Designing a nanobody against a DUF6415 family protein

The surface this nanobody covers is made mostly of helices, with loops along its edges, and it mixes small nonpolar side chains with polar and charged ones. It belongs to the target, a DUF6415 family natural product biosynthesis protein from Streptomyces decoyicus. All the structures and binding outcomes that follow are computed, and none comes from a measurement.

Target sequence: MDTERAQLTAAEDAPPIDTATIEATIAQAVRAGNRPAVTGELVDLHTLLCGHIALLIPPVRTAAELLWRGGHEWHRQTARLDGIERQVAHGLGDSDFSGIVQVQLLARDCRWLLDECTTRVIR

Starting nanobody: QVQLVESGGGLVRTGGSLRLSCAASGSNLRNWLRKWYRQAPGLQREWIATITSGGVTGYASSVEGRFTGSRENEETVYLYLNNLEPEDTAVYYCEVIAYPPLRTYWGQGTQVTVSS

Backbone model:
Amino acid sequence: MDTERAQLTAAEDAPPIDTATIEATIAQAVRAGNRPAVTGELVDLHTLLCGHIALLIPPVRTAAELLWRGGHEWHRQTARLDGIERQVAHGLGDSDFSGIVQVQLLARDCRWLLDECTTRVIR
Amino acid sequence: QVQLVESGGGLVRTGGSLRLSCAASGSNLRNWLRKWYRQAPGLQREWIATITSGGVTGYASSVEGRFTGSRENEETVYLYLNNLEPEDTAVYYCEVIAYPPLRTYWGQGTQVTVSS
């Protein structure tokens, strides 16, 4: 009874992950690259992808902290996560990329995060 | 329900500075992405800054070097507007992206007016 539960508060506060909705957003972003974008579609996709990425980063980063700190896998995971967070900080269309390319890059990042969540975090 | 309050706007002379704040609160809210937009009369709303939960910031090229965003805590972010020009006159809005469900929330905005 005296075992402390200091870490339970963070785990209990984690929002649920709706993988089906996230996969649908990724698929929509891929399809948008295959045809002319309609008005507002890129804005909606950017918003959705940024929101999904925001949800997925914390559990993936927590899982990465369980790796050997200083090892090559820890460095790879951490660098990828840092790069994703920087990419999310860009506004749609205010970068070196066109809006559709920017959305495609976010979809790729979102896919990677989701795969990390399903293979490493959600067991 | 998310409650969001922007504040800190006002009238300043060219070259002046202001600090805008965006306070968001609500039960069951994770509000880690904050974005600042502005809208001048007759123009479309323009993205100007993003602040992530990790404190990473991104800026529109029109304001980079003059505007600085920072996160105080989960509820409150700031936008420091420096070296203001008349072209910066606009209503400034804060957007919160919250989950779950994924929703965006906007405040009523705060007016910034820069006189010559």

Residues are numbered sequentially along each chain, not by an antibody scheme. Every mutation is in the binder, either in its framework or in the loops CDR1, CDR2 and CDR3. Each round is made from and compared with the baseline, the best design so far, and only an improvement is carried forward.

1. Is the p.Tyr99Gln variant predicted to bind the target worse than the baseline? Result: No, it is about equivalent, and Tyr99 stays. This CDR3 tyrosine rests against target Leu55. Glutamine keeps that contact and adds a hydrogen bond to the backbone of target Gly51. An aromatic ring therefore seems dispensable here, at least when a fairly long polar side chain takes its place.

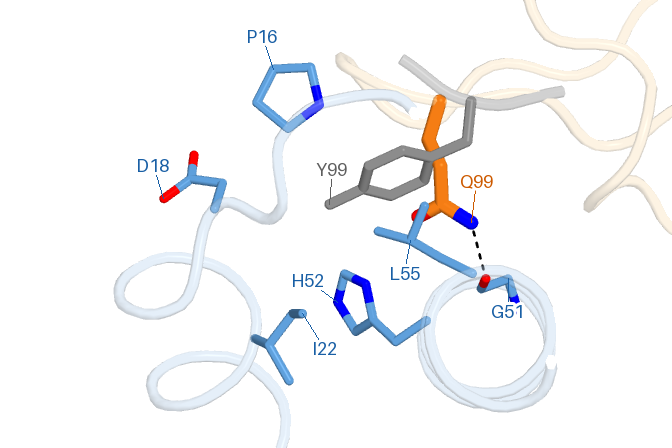
The p.Tyr99Gln mutation near target Gly51 and Leu55, with the old side chain in gray, the new one in orange and target residues in blue. Only one of the repeated predictions is pictured each time, with dashes for its possible hydrogen bonds; the description keeps to bonds found in a majority of the models.

2. Is p.Gly54Tyr likely to hurt the interaction with the target? Result: Yes, predicted binding is far worse. In CDR2, Gly54 makes a backbone hydrogen bond to target Glu85. Tyrosine lies against target Ile57, Pro58 and Glu85, but the hydrogen bond disappears, and binder Thr52 no longer packs against Glu85. The large ring probably displaces the loop from the glutamate.

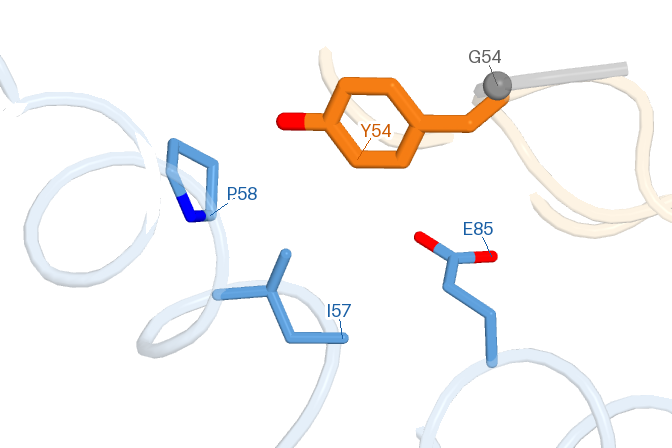
The p.Gly54Tyr mutation with target Ile57, Pro58 and Glu85.

3. Does p.Val56His favor or disfavor predicted binding? Result: It disfavors it. Valine and histidine at this CDR2 position both lean on target Glu85 and Arg86. Farther away, binder Ser61 loses its backbone hydrogen bond to target Asp94, and binder Leu102 leaves target Leu48. The local contacts do not explain the drop, though compact, nonpolar valine may sit better against the carbon stems of these charged residues.

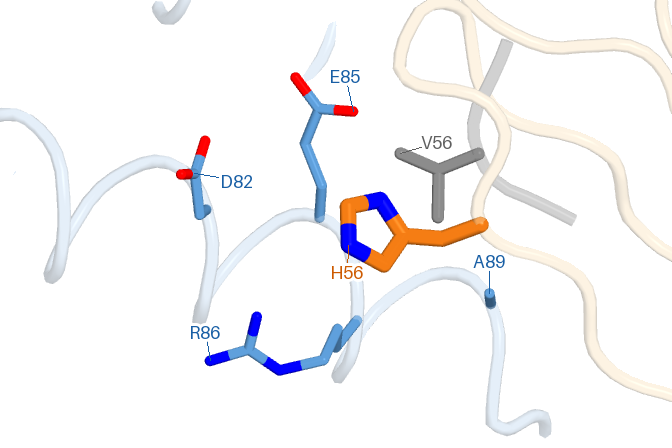
The p.Val56His mutation with target Asp82, Glu85, Arg86 and Ala89.

4. Does the p.Ile97Tyr variant have worse predicted binding than the baseline? Result: No, it is better, and it becomes the baseline. Ile97 in CDR3 only grazes target Gly51. Tyrosine settles against target Gly51 and His52 and hydrogen bonds to the histidine. Glycine leaves an open patch on a helix, which a flat ring can cover well, and this seems to outweigh the loss of the backbone bond from binder Ser61 to target Asp94.

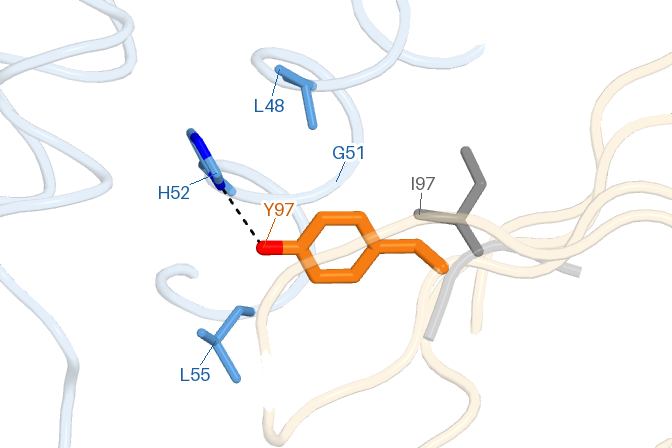
The p.Ile97Tyr mutation with target Leu48, Gly51, His52 and Leu55.

5. Are p.Asn28His and p.Thr57Asp together likely to hurt the interaction? Result: Yes, the prediction is far worse. Asn28 in CDR1 just brushes target Gln7, and Thr57 in CDR2 is equally peripheral at target Ala89. The variant cannot be placed reliably on the target. Such light original contacts do not explain the loss, and neither mutation can be singled out.

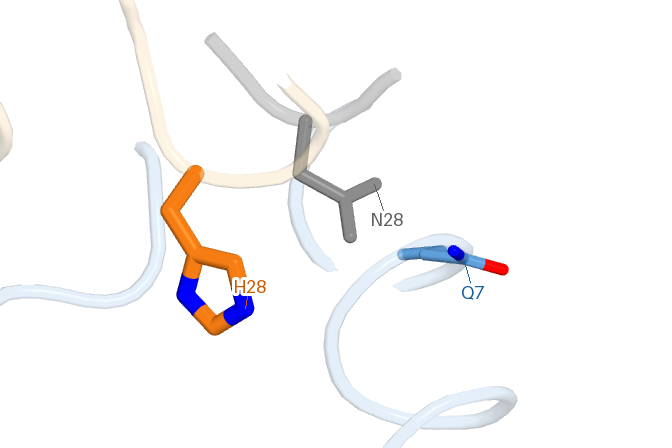
The p.Asn28His mutation near target Gln7, with the variant superimposed on the earlier design's pose.

6. Does the pair p.Thr52Pro and p.Tyr59Asp favor or disfavor binding? Result: It strongly disfavors predicted binding. In CDR2, Thr52 packs against and hydrogen bonds to target Glu85, while Tyr59 hardly reaches target Asp94. No dependable binding position emerges for the variant. Proline removes a hydrogen bond donor and aspartate adds negative charge near an acidic residue, so either could be responsible.

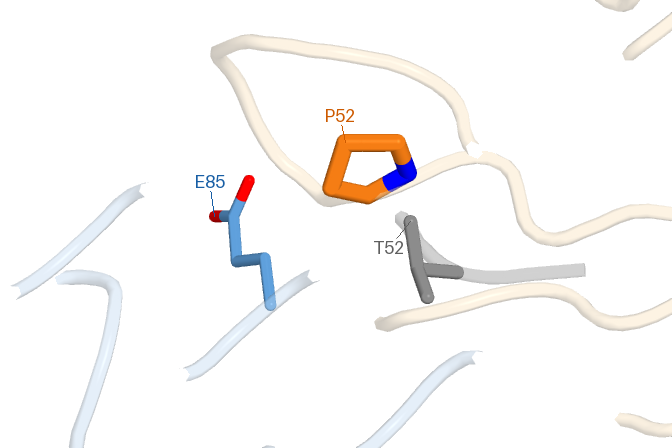
The p.Thr52Pro mutation beside target Glu85.

7. Is the p.Tyr97Ser variant expected to bind worse than the baseline? Result: Yes, it is worse. The CDR3 tyrosine covers target Gly51 and His52 and hydrogen bonds to the latter, whereas serine makes no lasting contact with the target. Both carry a hydroxyl, so the missing quality is probably the reach and surface of the ring.

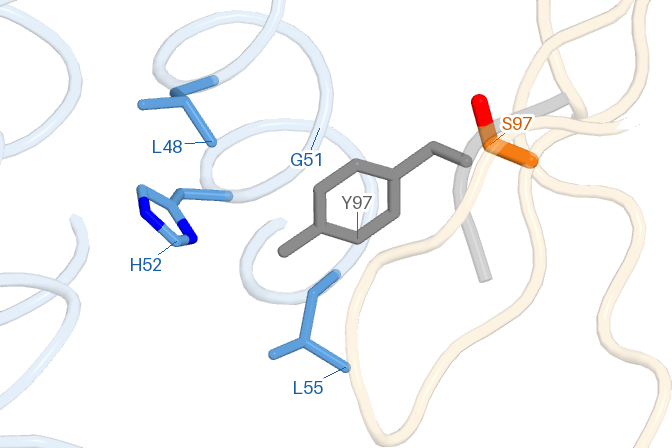
The p.Tyr97Ser mutation with target Leu48, Gly51, His52 and Leu55.

8. Are p.Ser53Gly and p.Leu102Gln together likely to hurt the interaction? Result: No, they are predicted to help, and both enter the baseline. Position 53 in CDR2 only skims target Glu85, before and after. In CDR3, Leu102 lies against target Thr21, Ile22 and His52, while Gln102 lies against target Asp18 and Leu55 and hydrogen bonds to the Asp18 backbone. An amide suits exposed backbone groups in a loop, but glycine may also ease the bend of CDR2, so the credit stays with the pair.

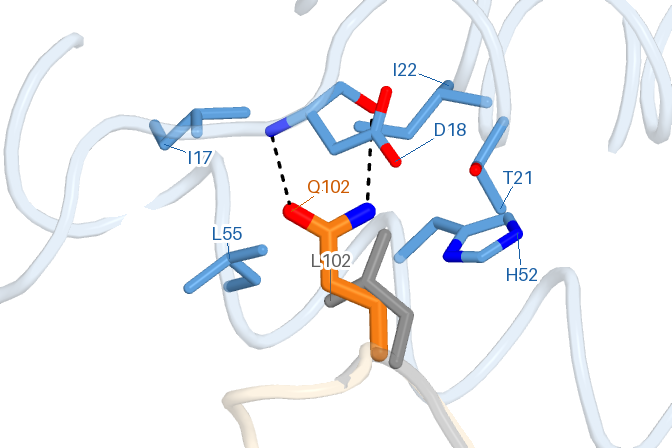
The p.Leu102Gln mutation with target Asp18, Thr21, Ile22, His52 and Leu55.

9. Does p.Val56Gly favor or disfavor predicted binding? Result: It disfavors it strongly. Without a side chain, this CDR2 position loses its hold on target Glu85 and Arg86, and the loop may also become more flexible. Taken with round 3, this suggests that the site prefers a compact nonpolar side chain to either an empty space or a polar ring.

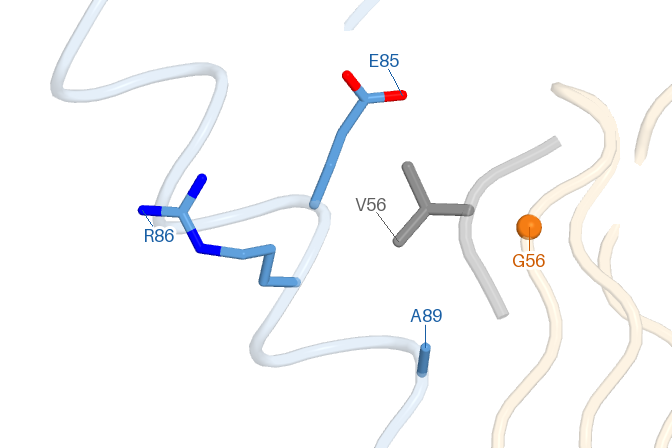
The p.Val56Gly mutation with target Glu85, Arg86 and Ala89.

10. Is the p.Asn31Ser variant predicted to bind worse than the baseline? Result: No, it is roughly equivalent, so Asn31 remains. This CDR1 asparagine rests on target Pro58, and the shorter serine has no steady partner. Binder Tyr97 also loses touch with target Leu55. These contacts appear to contribute little.

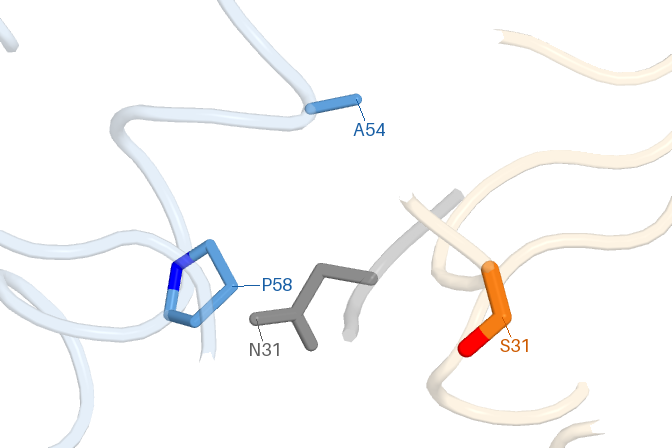
The p.Asn31Ser mutation with target Ala54 and Pro58.

11. Are p.Thr50Ile and p.Tyr97Gln together likely to hurt the interaction? Result: Yes, predicted binding is much worse. Thr50 in CDR2 sits against target Ala89, and Tyr97 in CDR3 spans target Gly51, His52 and Leu55, hydrogen bonding to His52. The variant has no trustworthy placement. Losing the ring is a plausible cause given round 7, but the larger isoleucine could also crowd Ala89.

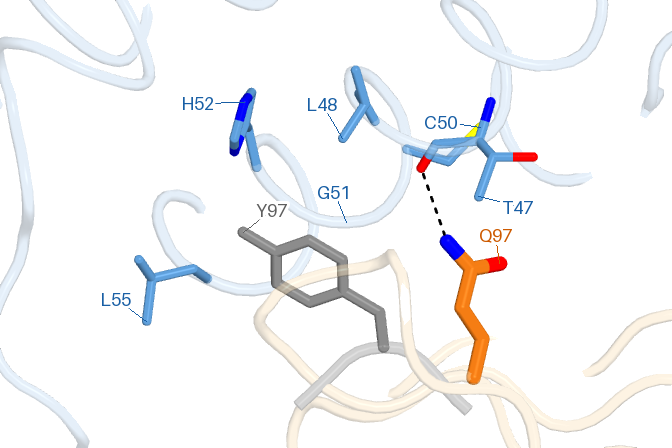
The p.Tyr97Gln mutation with target Gly51, His52, Leu55 and their neighbors.

12. Does the pair p.Leu33Phe and p.Gly58His favor or disfavor binding? Result: It heavily disfavors predicted binding. Leu33 in CDR1 nestles against target Cys50 and Val88, whereas phenylalanine meets Val88 and Ala89. In CDR2, His58 packs against target Ala89, which glycine scarcely reaches. Binder Lys35 and Thr50 gain hydrogen bonds to the target backbone, and binder Tyr37 meets target Thr47, but binder Thr52 and Gly54 both release target Glu85. The combined bulk seems to reseat the nanobody at the expense of that anchor.

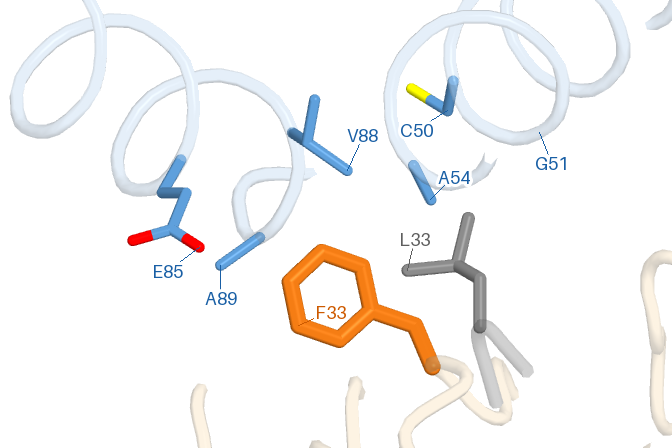
The p.Leu33Phe mutation with target Cys50, Glu85, Val88 and Ala89.

13. Does the p.Tyr99Pro variant have worse predicted binding than the baseline? Result: Yes, it is worse. Tyr99 now touches target Pro15 and Leu55, and proline keeps only Leu55. Since glutamine is tolerated in round 1, losing the aromatic ring is unlikely to be the whole reason. Proline is short, cannot donate a hydrogen bond and may constrain CDR3, which already has prolines at positions 100 and 101.

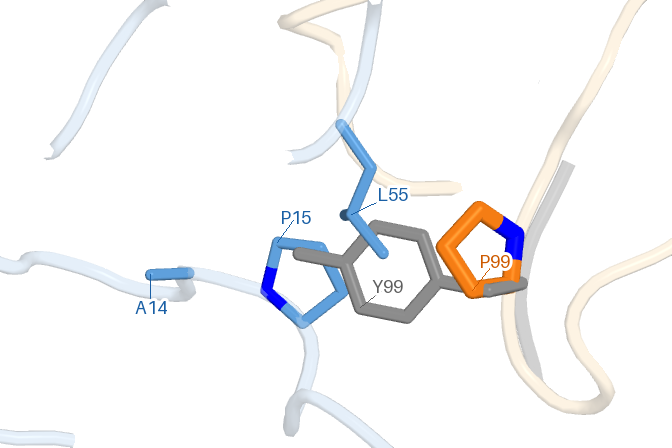
The p.Tyr99Pro mutation with target Ala14, Pro15 and Leu55.

14. Are p.Tyr59Pro and p.Thr104Ile together likely to hurt the interaction? Result: Yes, the computed outcome is far worse. Proline loses the faint contact of CDR2 Tyr59 with target Asp94. In CDR3, Thr104 touches target Thr47, and isoleucine extends this to Asp44 and Leu48. Binder Lys35 gains a hydrogen bond to target His46 and binder Thr57 meets target Ala89, yet binder Leu33 leaves target Val88 and binder Thr52 lets go of target Glu85. Proline may distort its strand, although the pair leaves the cause open.

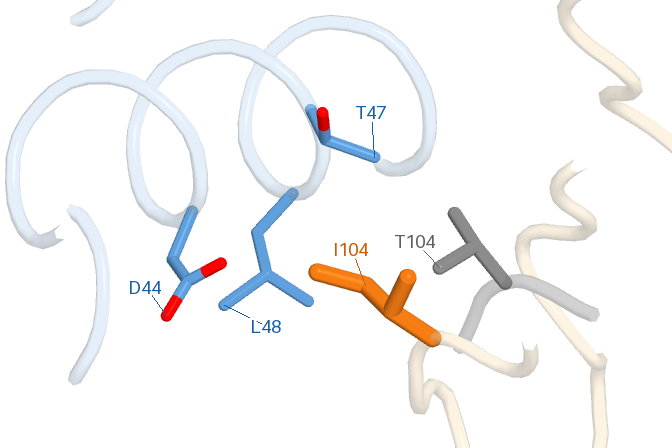
The p.Thr104Ile mutation with target Asp44, Thr47 and Leu48.

15. Does p.Tyr59Met favor or disfavor predicted binding? Result: Neither, it seems, and Tyr59 is kept. Both side chains make only glancing contact with target Asp94. This CDR2 position evidently does not need tyrosine, so the losses in rounds 6 and 14 more likely come from aspartate and proline themselves or from the accompanying mutations.

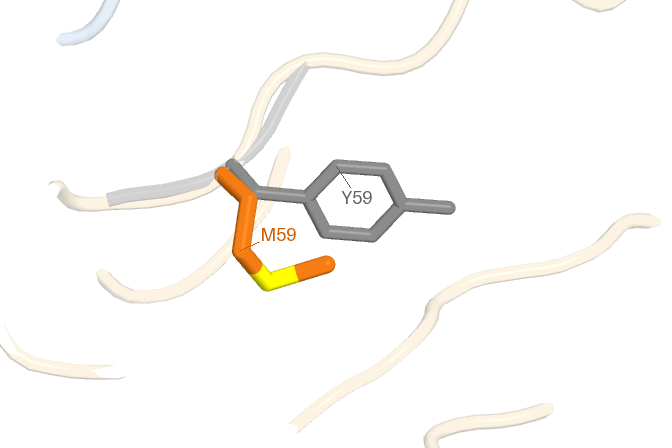
The p.Tyr59Met mutation, with no target residue close enough to be drawn.

16. Is the p.Thr52Arg variant expected to bind worse than the baseline? Result: Yes, it is far worse. Thr52 in CDR2 fits against target Glu85 and hydrogen bonds to it. Arginine could in principle form a salt bridge there, but the variant has no reliable docked position. The space probably suits a short donor and cannot hold a long side chain, even one of complementary charge.

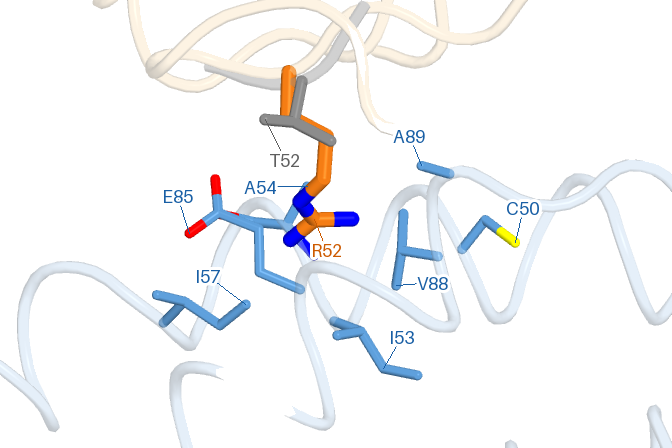
The p.Thr52Arg mutation near target Ala54, Ile57, Glu85 and Val88, with the variant superimposed on the earlier design's pose.

17. Is p.Thr52Tyr likely to hurt the interaction with the target? Result: Yes, it is predicted to hurt it badly. Tyrosine offers a hydroxyl like the one threonine presents to target Glu85, but at the far end of a rigid ring. Again the binding position is uncertain. As with arginine, a poor fit in size is the likely explanation.

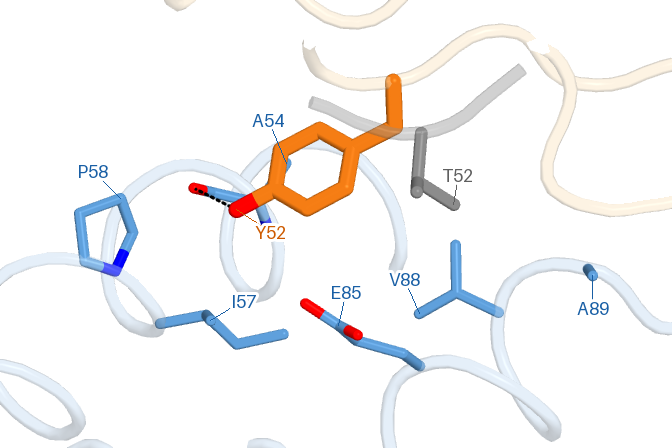
The p.Thr52Tyr mutation with target Ala54, Ile57, Glu85 and Val88.

18. Does p.Arg30Asn favor or disfavor predicted binding? Result: It favors it, and the variant becomes the baseline. Arg30 in CDR1 has no stable target contact, whereas asparagine tucks against target Ala54 and hydrogen bonds to its backbone. The whole nanobody shifts: its Trp32 gains target Ile57 and Glu85, and its Ser61 hydrogen bonds to target Asp94. In exchange, framework Trp47 leaves target His90 and Asp94, and binder Tyr97 loses its bond to target His52. The short amide may let CDR1 sit closer to the helices.

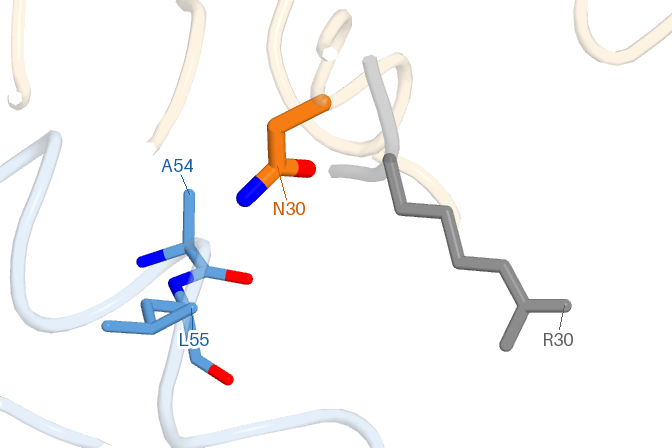
The p.Arg30Asn mutation with target Ala54 and Leu55.

19. Is the variant with p.Gly54Asn and p.Tyr97Phe predicted to bind worse than the baseline? Result: No, it is about equivalent, and neither mutation is kept. In CDR2, Asn54 retains glycine's backbone bond to target Glu85 and adds packing and a side-chain hydrogen bond there. In CDR3, Phe97 covers target Thr47, Cys50 and Gly51 as tyrosine does, but lacks its bond to the Thr47 backbone. Binder Trp47 regains target His90 and Asp94, and binder Ser61 bonds to Asp94 through its backbone. Both mutations may be harmless, or a gain may mask a loss.

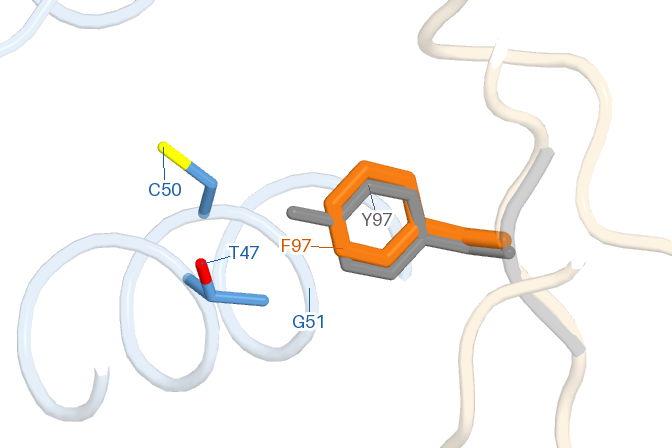
The p.Tyr97Phe mutation with target Thr47, Cys50 and Gly51.

The best design overall comes from round 18 and carries p.Arg30Asn, p.Ser53Gly, p.Ile97Tyr and p.Leu102Gln. Its predicted binding is far better than that of the starting nanobody, and its interface is modelled with confidence.

Final nanobody: QVQLVESGGGLVRTGGSLRLSCAASGSNLNNWLRKWYRQAPGLQREWIATITGGGVTGYASSVEGRFTGSRENEETVYLYLNNLEPEDTAVYYCEVYAYPPQRTYWGQGTQVTVSS

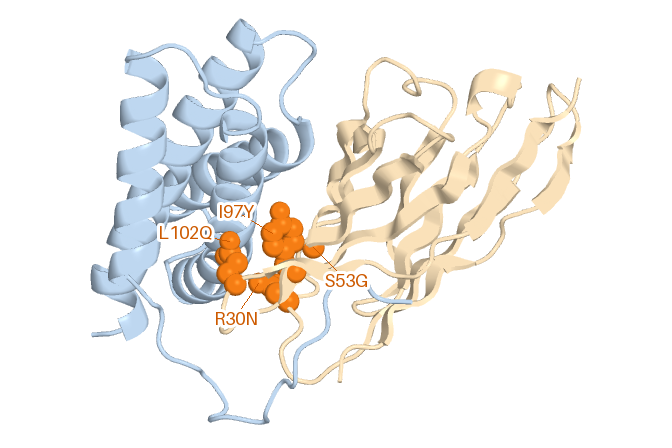
The final complex, with the target in pale blue, the binder in pale orange and the side chains that differ from the start as orange spheres.

The predictions favor a binder that holds target Glu85 closely with CDR2. That means a small hydrogen bond donor at binder position 52, a compact valine at 56 and a backbone at 54 that can reach the glutamate, as with glycine or, in one paired mutation, asparagine. Nearby, binder Leu33 and Trp32 supply nonpolar surface against target Cys50, Val88 and Ile57.

Over target Gly51, the predictions favor an aromatic ring at binder position 97, with tyrosine the best supported. Around it they favor neutral polar groups that can meet the target backbone. Binder Asn30 bonds to target Ala54, and binder Tyr99 to target Pro16 and Asp18. Binder Gln102, introduced together with Gly53, ends up bonding to target Leu48 and His52. Binder positions 31, 59 and 99 each tolerate at least one substitution.

The changes to avoid are large side chains at binder positions 52 and 54, glycine or histidine at 56, serine at 97 and proline at 99. In these models, extra contacts elsewhere never make up for a loosened grip on target Glu85.